The chemical problem at this site is that greasy and polar groups sit side by side. The target, a Fido domain-containing protein from Methanoregula sp., presents a mostly helical surface where aromatic and aliphatic side chains mix with amides and hydroxyls. A binder has to cover the first kind without stranding the second away from water.

Target sequence: MGTPHAGYAAEDPPCAINSGFMSCRCVPVQAAWGGAVMQDVSLELIVNIHRNVLADSQADLRIVSEGNLHQLVFQANLTDNPFSRAALVFWSLCAYPAFREGNRRTAHRLAEKILDSAGCRVDLPCPDVRALVQGIDAFTVEPEDVERAFRRSASLVS

The starting design is an 86-residue minibinder with no reliably predicted binding mode: GKERYKEEFAAFLRSYLKLSPDFTPSGKSADLPNASFEELKELFEEFSSSPEVLKAYAKSYGIKVSDNPDKYLERRKKFFKRFIKR

Predicted starting complex, target first:
Amino acid sequence: MGTPHAGYAAEDPPCAINSGFMSCRCVPVQAAWGGAVMQDVSLELIVNIHRNVLADSQADLRIVSEGNLHQLVFQANLTDNPFSRAALVFWSLCAYPAFREGNRRTAHRLAEKILDSAGCRVDLPCPDVRALVQGIDAFTVEPEDVERAFRRSASLVS
Amino acid sequence: GKERYKEEFAAFLRSYLKLSPDFTPSGKSADLPNASFEELKELFEEFSSSPEVLKAYAKSYGIKVSDNPDKYLERRKKFFKRFIKR
Repeated sequence: MGTPHAGYAAEDPPCAINSGFMSCRCVPVQAAWGGAVMQDVSLELIVNIHRNVLADSQADLRIVSEGNLHQLVFQANLTDNPFSRAALVFWSLCAYPAFREGNRRTAHRLAEKILDSAGCRVDLPCPDVRALVQGIDAFTVEPEDVERAFRRSASLVS
Repeated sequence: GKERYKEEFAAFLRSYLKLSPDFTPSGKSADLPNASFEELKELFEEFSSSPEVLKAYAKSYGIKVSDNPDKYLERRKKFFKRFIKR
């Protein structure tokens, strides 16, 4: 049994101040015209998003915990609305990292994808995203707290 | 319904427990591929309640468990219990 080396959670902030991948900015996505579609979560979706958030770096793309990915997929697809789903995937990947690097950025982008697919825009500033992650690390933020933050920052798309 | 989620939950537990087979606090060997859902649930509760298993898990995946490993274990147990109601 090989022991994974290196702590990835401490070296991978969810949104770097200078991140060029826009993990802290909500970029409007026109993918779901006229239809609010609840995005199914799959291992392929998560891995693709992970690859995309790390595309401009020589980052380590290894999956270090397949179990945490299975947990995320299983539990996310049991949710019944996009805010609960987005909050759960964000919280779960931050609380239970699955990748060597990029967990927090992936968590944030995956949550945005789920909300964008449902026709919701979330404009949560980088300091607020960082505060959620810090609270998850400190055991003071639960999935319901993340959902509340997303709902408060969501804009209705008319 | 709940019946389809039981099978998905069992598959998740088997995948999760596979990550910890080297750390058997009771000294028992588990046949994870053939274990029943209830056996998997019992093994998970035993493993997730042990600070030694948590430390081994964190070491295996190179994660910081936090300065409070008891809170980490409790959070993981509570999170799983959300989805094992009958």

All structures and binding effects here come from computation, not measurement.

## Variant 1: R82F

For R82F, the model expects binding to hold about level. This replaces a positive charge on the binder's fourth helix with an aromatic ring. Neither version docks convincingly, so there are no contacts to compare, and the starting design remains the current lead.

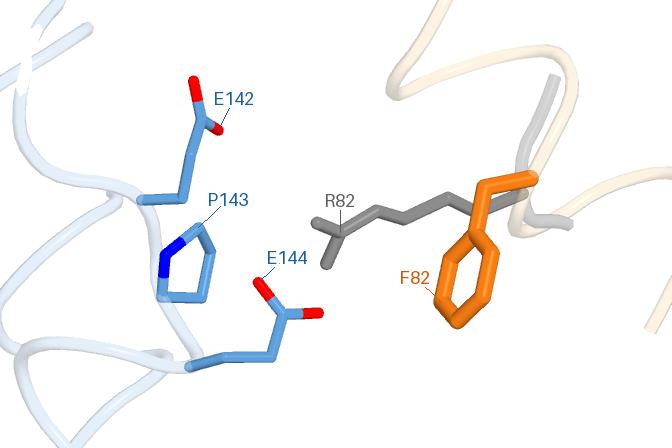
R82F near target Glu142, Pro143 and Glu144, with the old side chain gray, the new one orange and target residues blue. These views use one predicted model apiece and draw its polar contacts as dashes; the text goes by what most predictions agree on, which may be fewer bonds.

## Variant 2: F79L

With F79L, predicted affinity is roughly retained. Leucine keeps this fourth-helix position hydrophobic but smaller. The placement is still uncertain, so the tie says little about what the position prefers. The change is not kept.

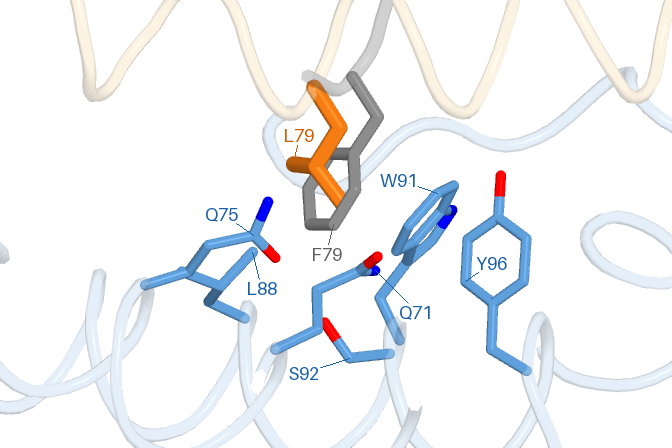
F79L with target Gln71, Gln75, Leu88, Trp91, Ser92 and Tyr96.

## Variant 3: R75Y

Next is R75Y, and modelled affinity worsens. A long, flexible cation on the fourth helix becomes a rigid phenol. With no dependable pose on either side, contacts cannot explain the drop. Arg75 stays.

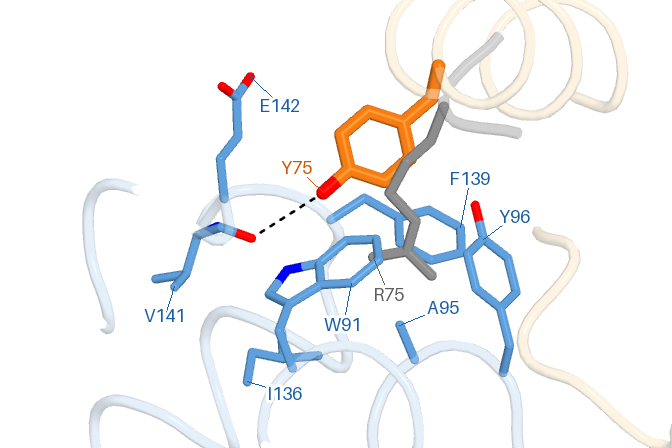
R75Y among target residues including Trp91, Ala95, Ile136 and Phe139.

## Variant 4: I63V

I63V is predicted to be about neutral for affinity. It trims one carbon from a binder loop residue, and the valine has no consistent contact with the target. The starting design is still the current lead.

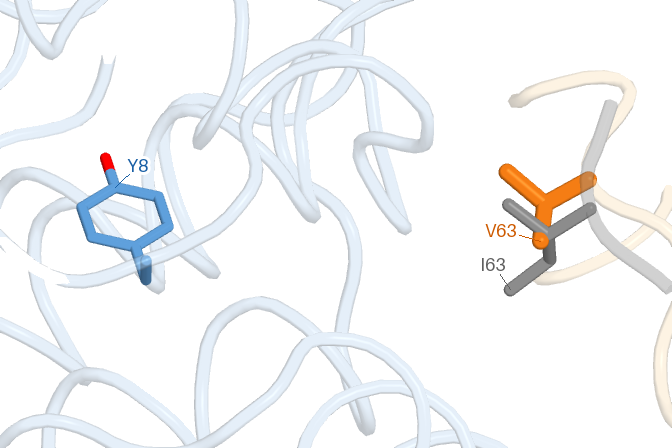
I63V with target Tyr8.

## Variant 5: E8H

For E8H, the model expects binding to rise sharply. The complex now has a well-defined pose. His8, on the binder's first helix, rests against target Leu43, His70, Val73 and Phe74 and hydrogen bonds to His70.

Burying a glutamate in that largely nonpolar patch would be costly. Histidine probably suits it because it can be neutral, offers a flat face for packing and still has nitrogens for hydrogen bonding. This becomes the current lead.

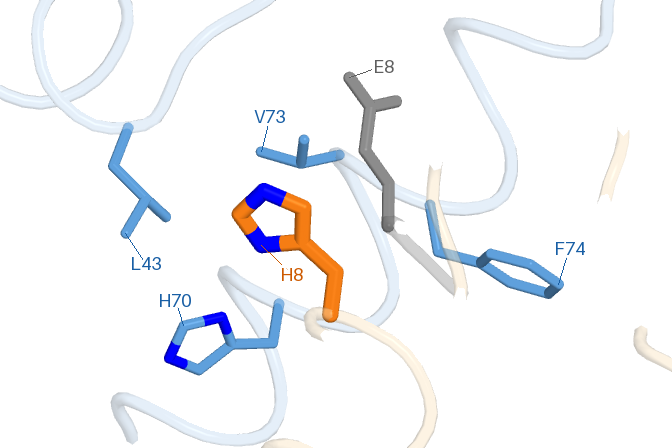
E8H with target Leu43, His70, Val73 and Phe74, the old binder superimposed on the new pose.

## Variant 6: H8L/Y16D/R76W

With H8L/Y16D/R76W, predicted affinity falls far below the current lead, and the defined pose is lost. Leucine cannot reproduce His8's hydrogen bond. Tryptophan replaces binder Arg76, which hydrogen bonds to target Asn68 and Gln71 and contacts Tyr96. Binder Tyr16 has no stable contact to lose, though aspartate adds a charge to the first helix. The blame cannot be divided, and all three are dropped.

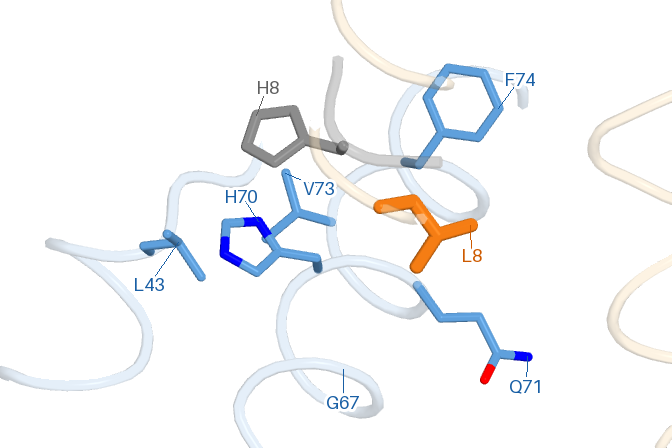
H8L with target residues including Leu43, His70, Val73 and Phe74.

## Variant 7: R82F

R82F returns, now alongside His8, and modelled affinity worsens. Binder Arg82 lies against target Pro143 and forms a salt bridge with Glu144, while phenylalanine engages neither. Losing the charge pair is the likely cost, and Arg82 stays. The earlier tie probably reflects how little a substitution can reveal before the binder has a settled pose.

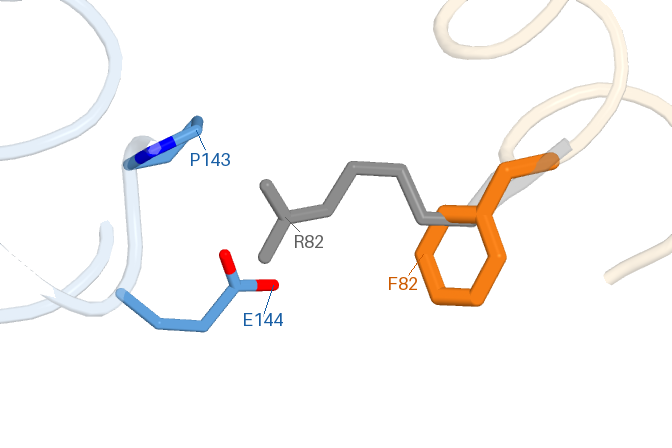
R82F beside target Pro143 and Glu144.

## Variant 8: A11K

A11K is predicted to reduce affinity. Both alanine and lysine at this first-helix position touch target His70, so the contacts give no clear cause. A long, charged side chain may be awkward beside the histidine that binder His8 bonds to. Ala11 is retained.

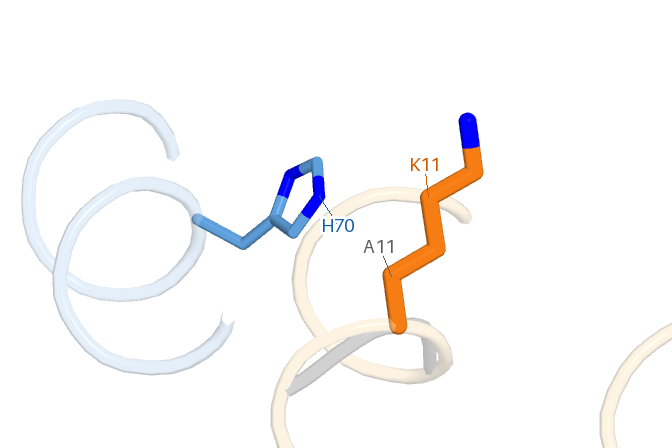
A11K with target His70, the old binder superimposed on the new pose.

## Variant 9: K71Q/R76I/F80Q

For K71Q/R76I/F80Q, the model expects binding to fall steeply, and no reliable pose remains. All three are contact positions on the binder's fourth helix. Lys71 leans on target Phe139, Arg76 bonds to target Asn68 and Gln71, and Phe80 covers target Gln71, Phe74 and Gln75. Removing that much packing and hydrogen bonding together is plausibly too much, but no single change is isolated. None is kept.

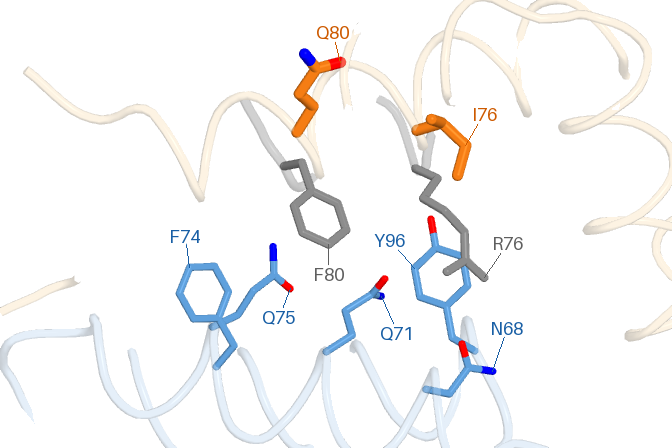
R76I and F80Q with target Asn68, Gln71, Phe74, Gln75 and Tyr96.

## Variant 10: R76F

With R76F, predicted affinity improves over the current lead. The arginine's hydrogen bonds to target Asn68, Gln71 and Tyr96 disappear, and Phe76 only grazes Tyr96. Meanwhile binder Tyr57 leaves target Asn68, hydrogen bonds to the backbone of Ala95 and settles against Tyr96.

The benefit may come from that rearrangement, or from no longer having to strip water off an arginine. Evidently Arg76 is not indispensable, although tryptophan and isoleucine remain untested here on their own. Phe76 is carried forward.

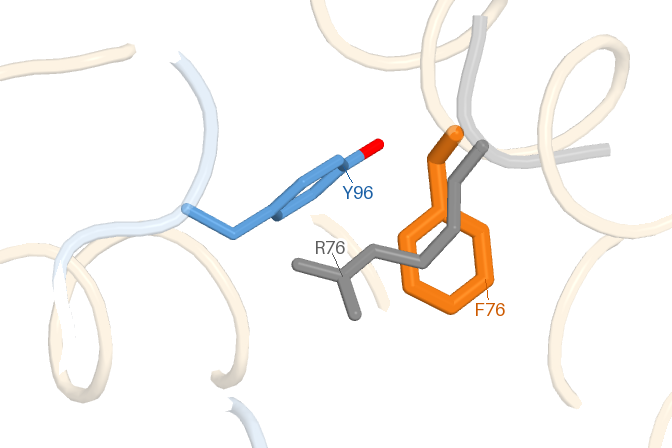
R76F with target Tyr96, the old binder superimposed on the new pose.

## Variant 11: F79W

Next is F79W, and modelled affinity worsens. Binder Phe79 nestles among target Gln75, Leu88, Trp91 and Tyr96. Tryptophan keeps these partners, reaches Ser92 and hydrogen bonds to Gln71. Elsewhere, however, binder His8 loses target Phe74, and binder Tyr16 and Tyr57 lose their bonds to target Asn68 and Ala95, respectively. Despite some new contacts, the larger ring may push the binder out of its better fit. Phe79 stays.

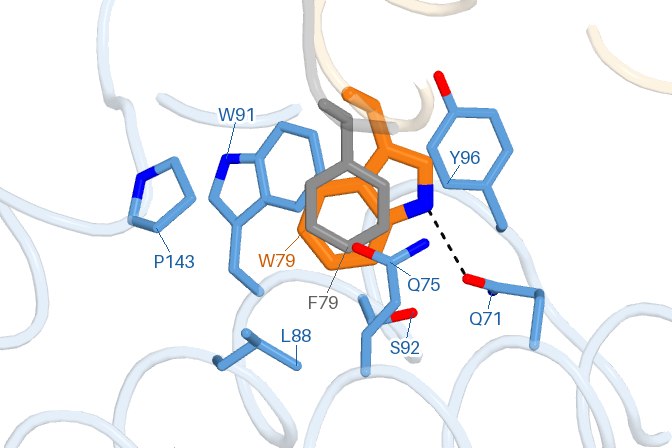
F79W among target residues including Gln71, Gln75, Leu88, Trp91 and Tyr96.

## Variant 12: K64D

K64D is predicted to enhance affinity. Neither residue at this binder loop position makes a lasting target contact. Elsewhere, binder Tyr57 gains hydrogen bonds to target Asn68, while binder Ser15 and Tyr16 lose theirs to target Gly67 and Asn68. These trades do not obviously explain the gain, which could reflect loop shape or overall charge. Asp64 joins the current lead.

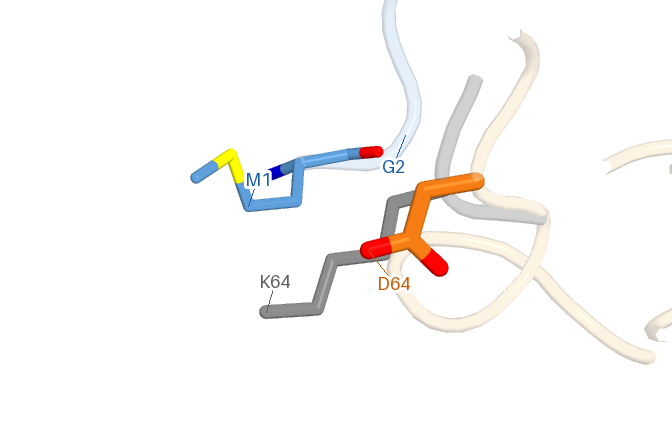
K64D with target Met1 and Gly2.

## Variant 13: Y72F

For Y72F, the model expects binding to fall sharply. Only a hydroxyl is removed from the fourth helix, and the ring still meets target Phe139. Binder Tyr5 loses target Val73 and binder Tyr57 shifts toward target Tyr96, but the contacts do not account for so large a penalty. Tyr72 is kept.

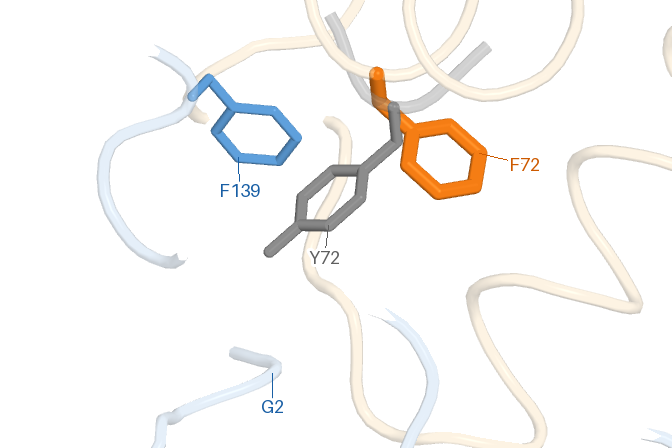
Y72F with target Gly2 and Phe139.

## Variant 14: Y61S

With Y61S, predicted affinity improves. Tyr61, on the binder's third helix, spreads across target Ser65, Asn68, Tyr96 and Pro97. Serine gives up that packing for a hydrogen bond to Asn68. On the first helix, Ser15 and Tyr16 recover their bonds to target Gly67 and Asn68, and second-helix Phe37 regains target Phe74.

A small hydroxyl side chain seems to suit this polar stretch better than a bulky ring, perhaps by letting its neighbors seat properly. This is the new current lead.

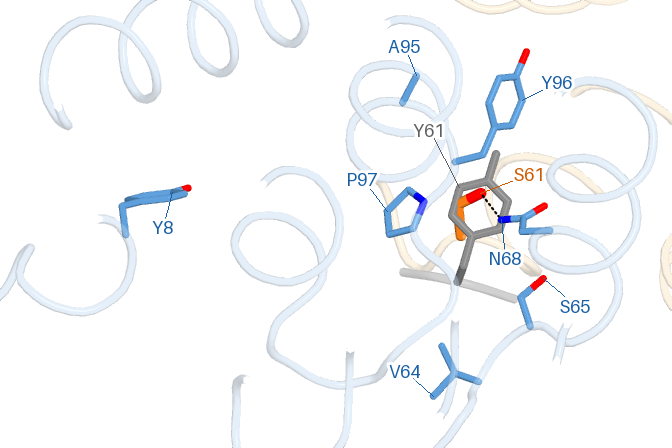
Y61S among target residues including Ser65, Asn68, Tyr96 and Pro97.

## Variant 15: Y72F

Y72F is tried with Ser61 in place, and modelled affinity again worsens greatly. Contact with target Phe139 survives, but binder Tyr57 and Arg75 both lose target Ala95, and binder Ser60 loses its bond to target Ser65. The penalty in two backgrounds suggests that the hydroxyl matters, possibly by organizing the binder itself, since it shows no hydrogen bond to the target. Tyr72 stays.

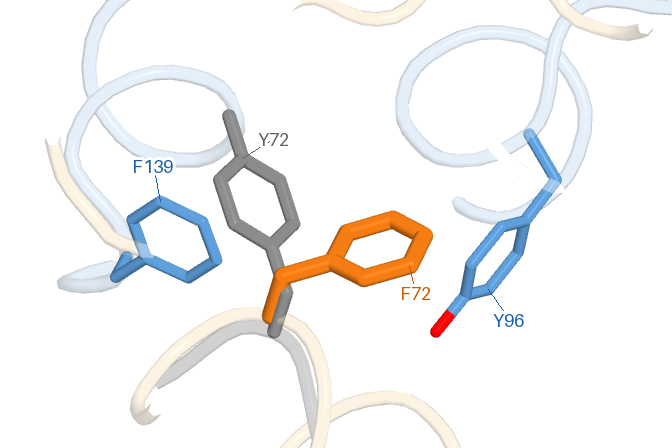
Y72F with target Tyr96 and Phe139.

## Variant 16: S15A

S15A is predicted to be about neutral for affinity. Binder Ser15 hydrogen bonds to the backbone of target Gly67, which alanine merely brushes. That bond may be worth little more than the bonds to water it replaces, or alanine's preference for helices may compensate. The current lead keeps Ser15.

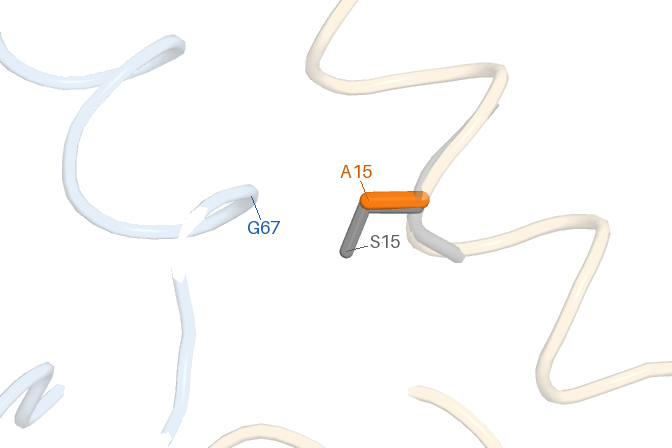
S15A with target Gly67.

## Variant 17: Y5L/A30K/F80W

For Y5L/A30K/F80W, the model expects binding to rise. On the first helix, Leu5 keeps the tyrosine's contact with target Phe74 but gives up Asn77. Loop position 30 has no regular target contact before or after. Phe80 in the current lead lies against target Gln71, Gln75 and Tyr96, whereas Trp80 packs against Gln71 and Phe74 and hydrogen bonds to Gln71.

Elsewhere, binder Phe12 gains target His70, while binder His8 loses packing against His70 and Phe74 but keeps its hydrogen bond. An indole suits a spot with both an amide and a ring, but the credit belongs to the set, and all three are kept.

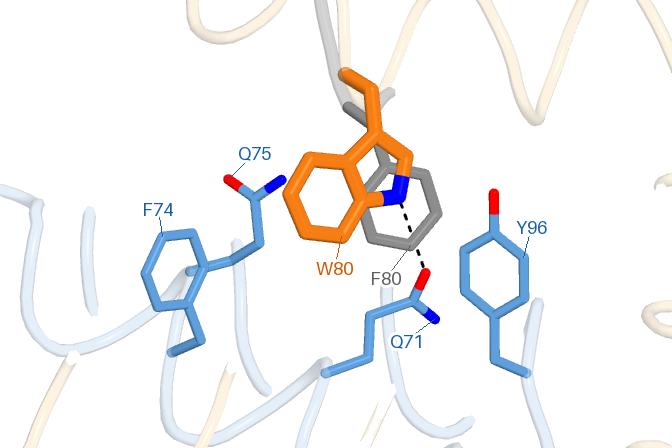
F80W with target Gln71, Phe74, Gln75 and Tyr96.

## What this target wants

The best design overall carries Y5L/E8H/A30K/Y61S/K64D/R76F/F80W. It has a confidently modelled interface and is predicted to bind far better than the start.

Final sequence: GKERLKEHFAAFLRSYLKLSPDFTPSGKSKDLPNASFEELKELFEEFSSSPEVLKAYAKSSGIDVSDNPDKYLERFKKFWKRFIKR

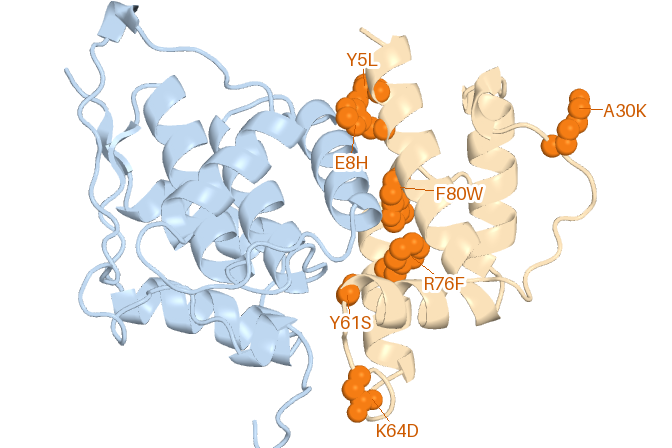
The final complex, with the target pale blue, the binder pale orange and side chains that differ from the start as orange spheres.

The predictions favor histidine at binder position 8, where it covers target Leu43 and Val73 and bonds to His70, with a small residue at position 11 beside it. Target Phe74 is surrounded by the binder's hydrophobic Leu5, Phe9, Phe37, Trp80 and Phe83. Binder Phe79 fits against target Leu88, Trp91 and Tyr96, and phenylalanine is preferred to arginine at position 76.

Around target Ser65 and Asn68, the modelled interface uses hydroxyls, supplied by binder Tyr16, Ser60 and Ser61. Toward target Phe139, the predictions favor keeping binder Tyr72 and Arg75, the latter bonding to the backbone of target Ile136. Positive charge suits the acidic edge, where binder Lys78 pairs with target Glu142 in the final model. Aspartate is favored over lysine at binder position 64, for reasons that remain unclear.

The computed results argue against glutamate at binder position 8, lysine at 11, tyrosine at 61, tryptophan at 79 and phenylalanine at 82, and strongly against removing Tyr72's hydroxyl. They also caution against adding bulk just to touch more of the target, since a side chain that gains contacts locally can cost the binder its fit elsewhere.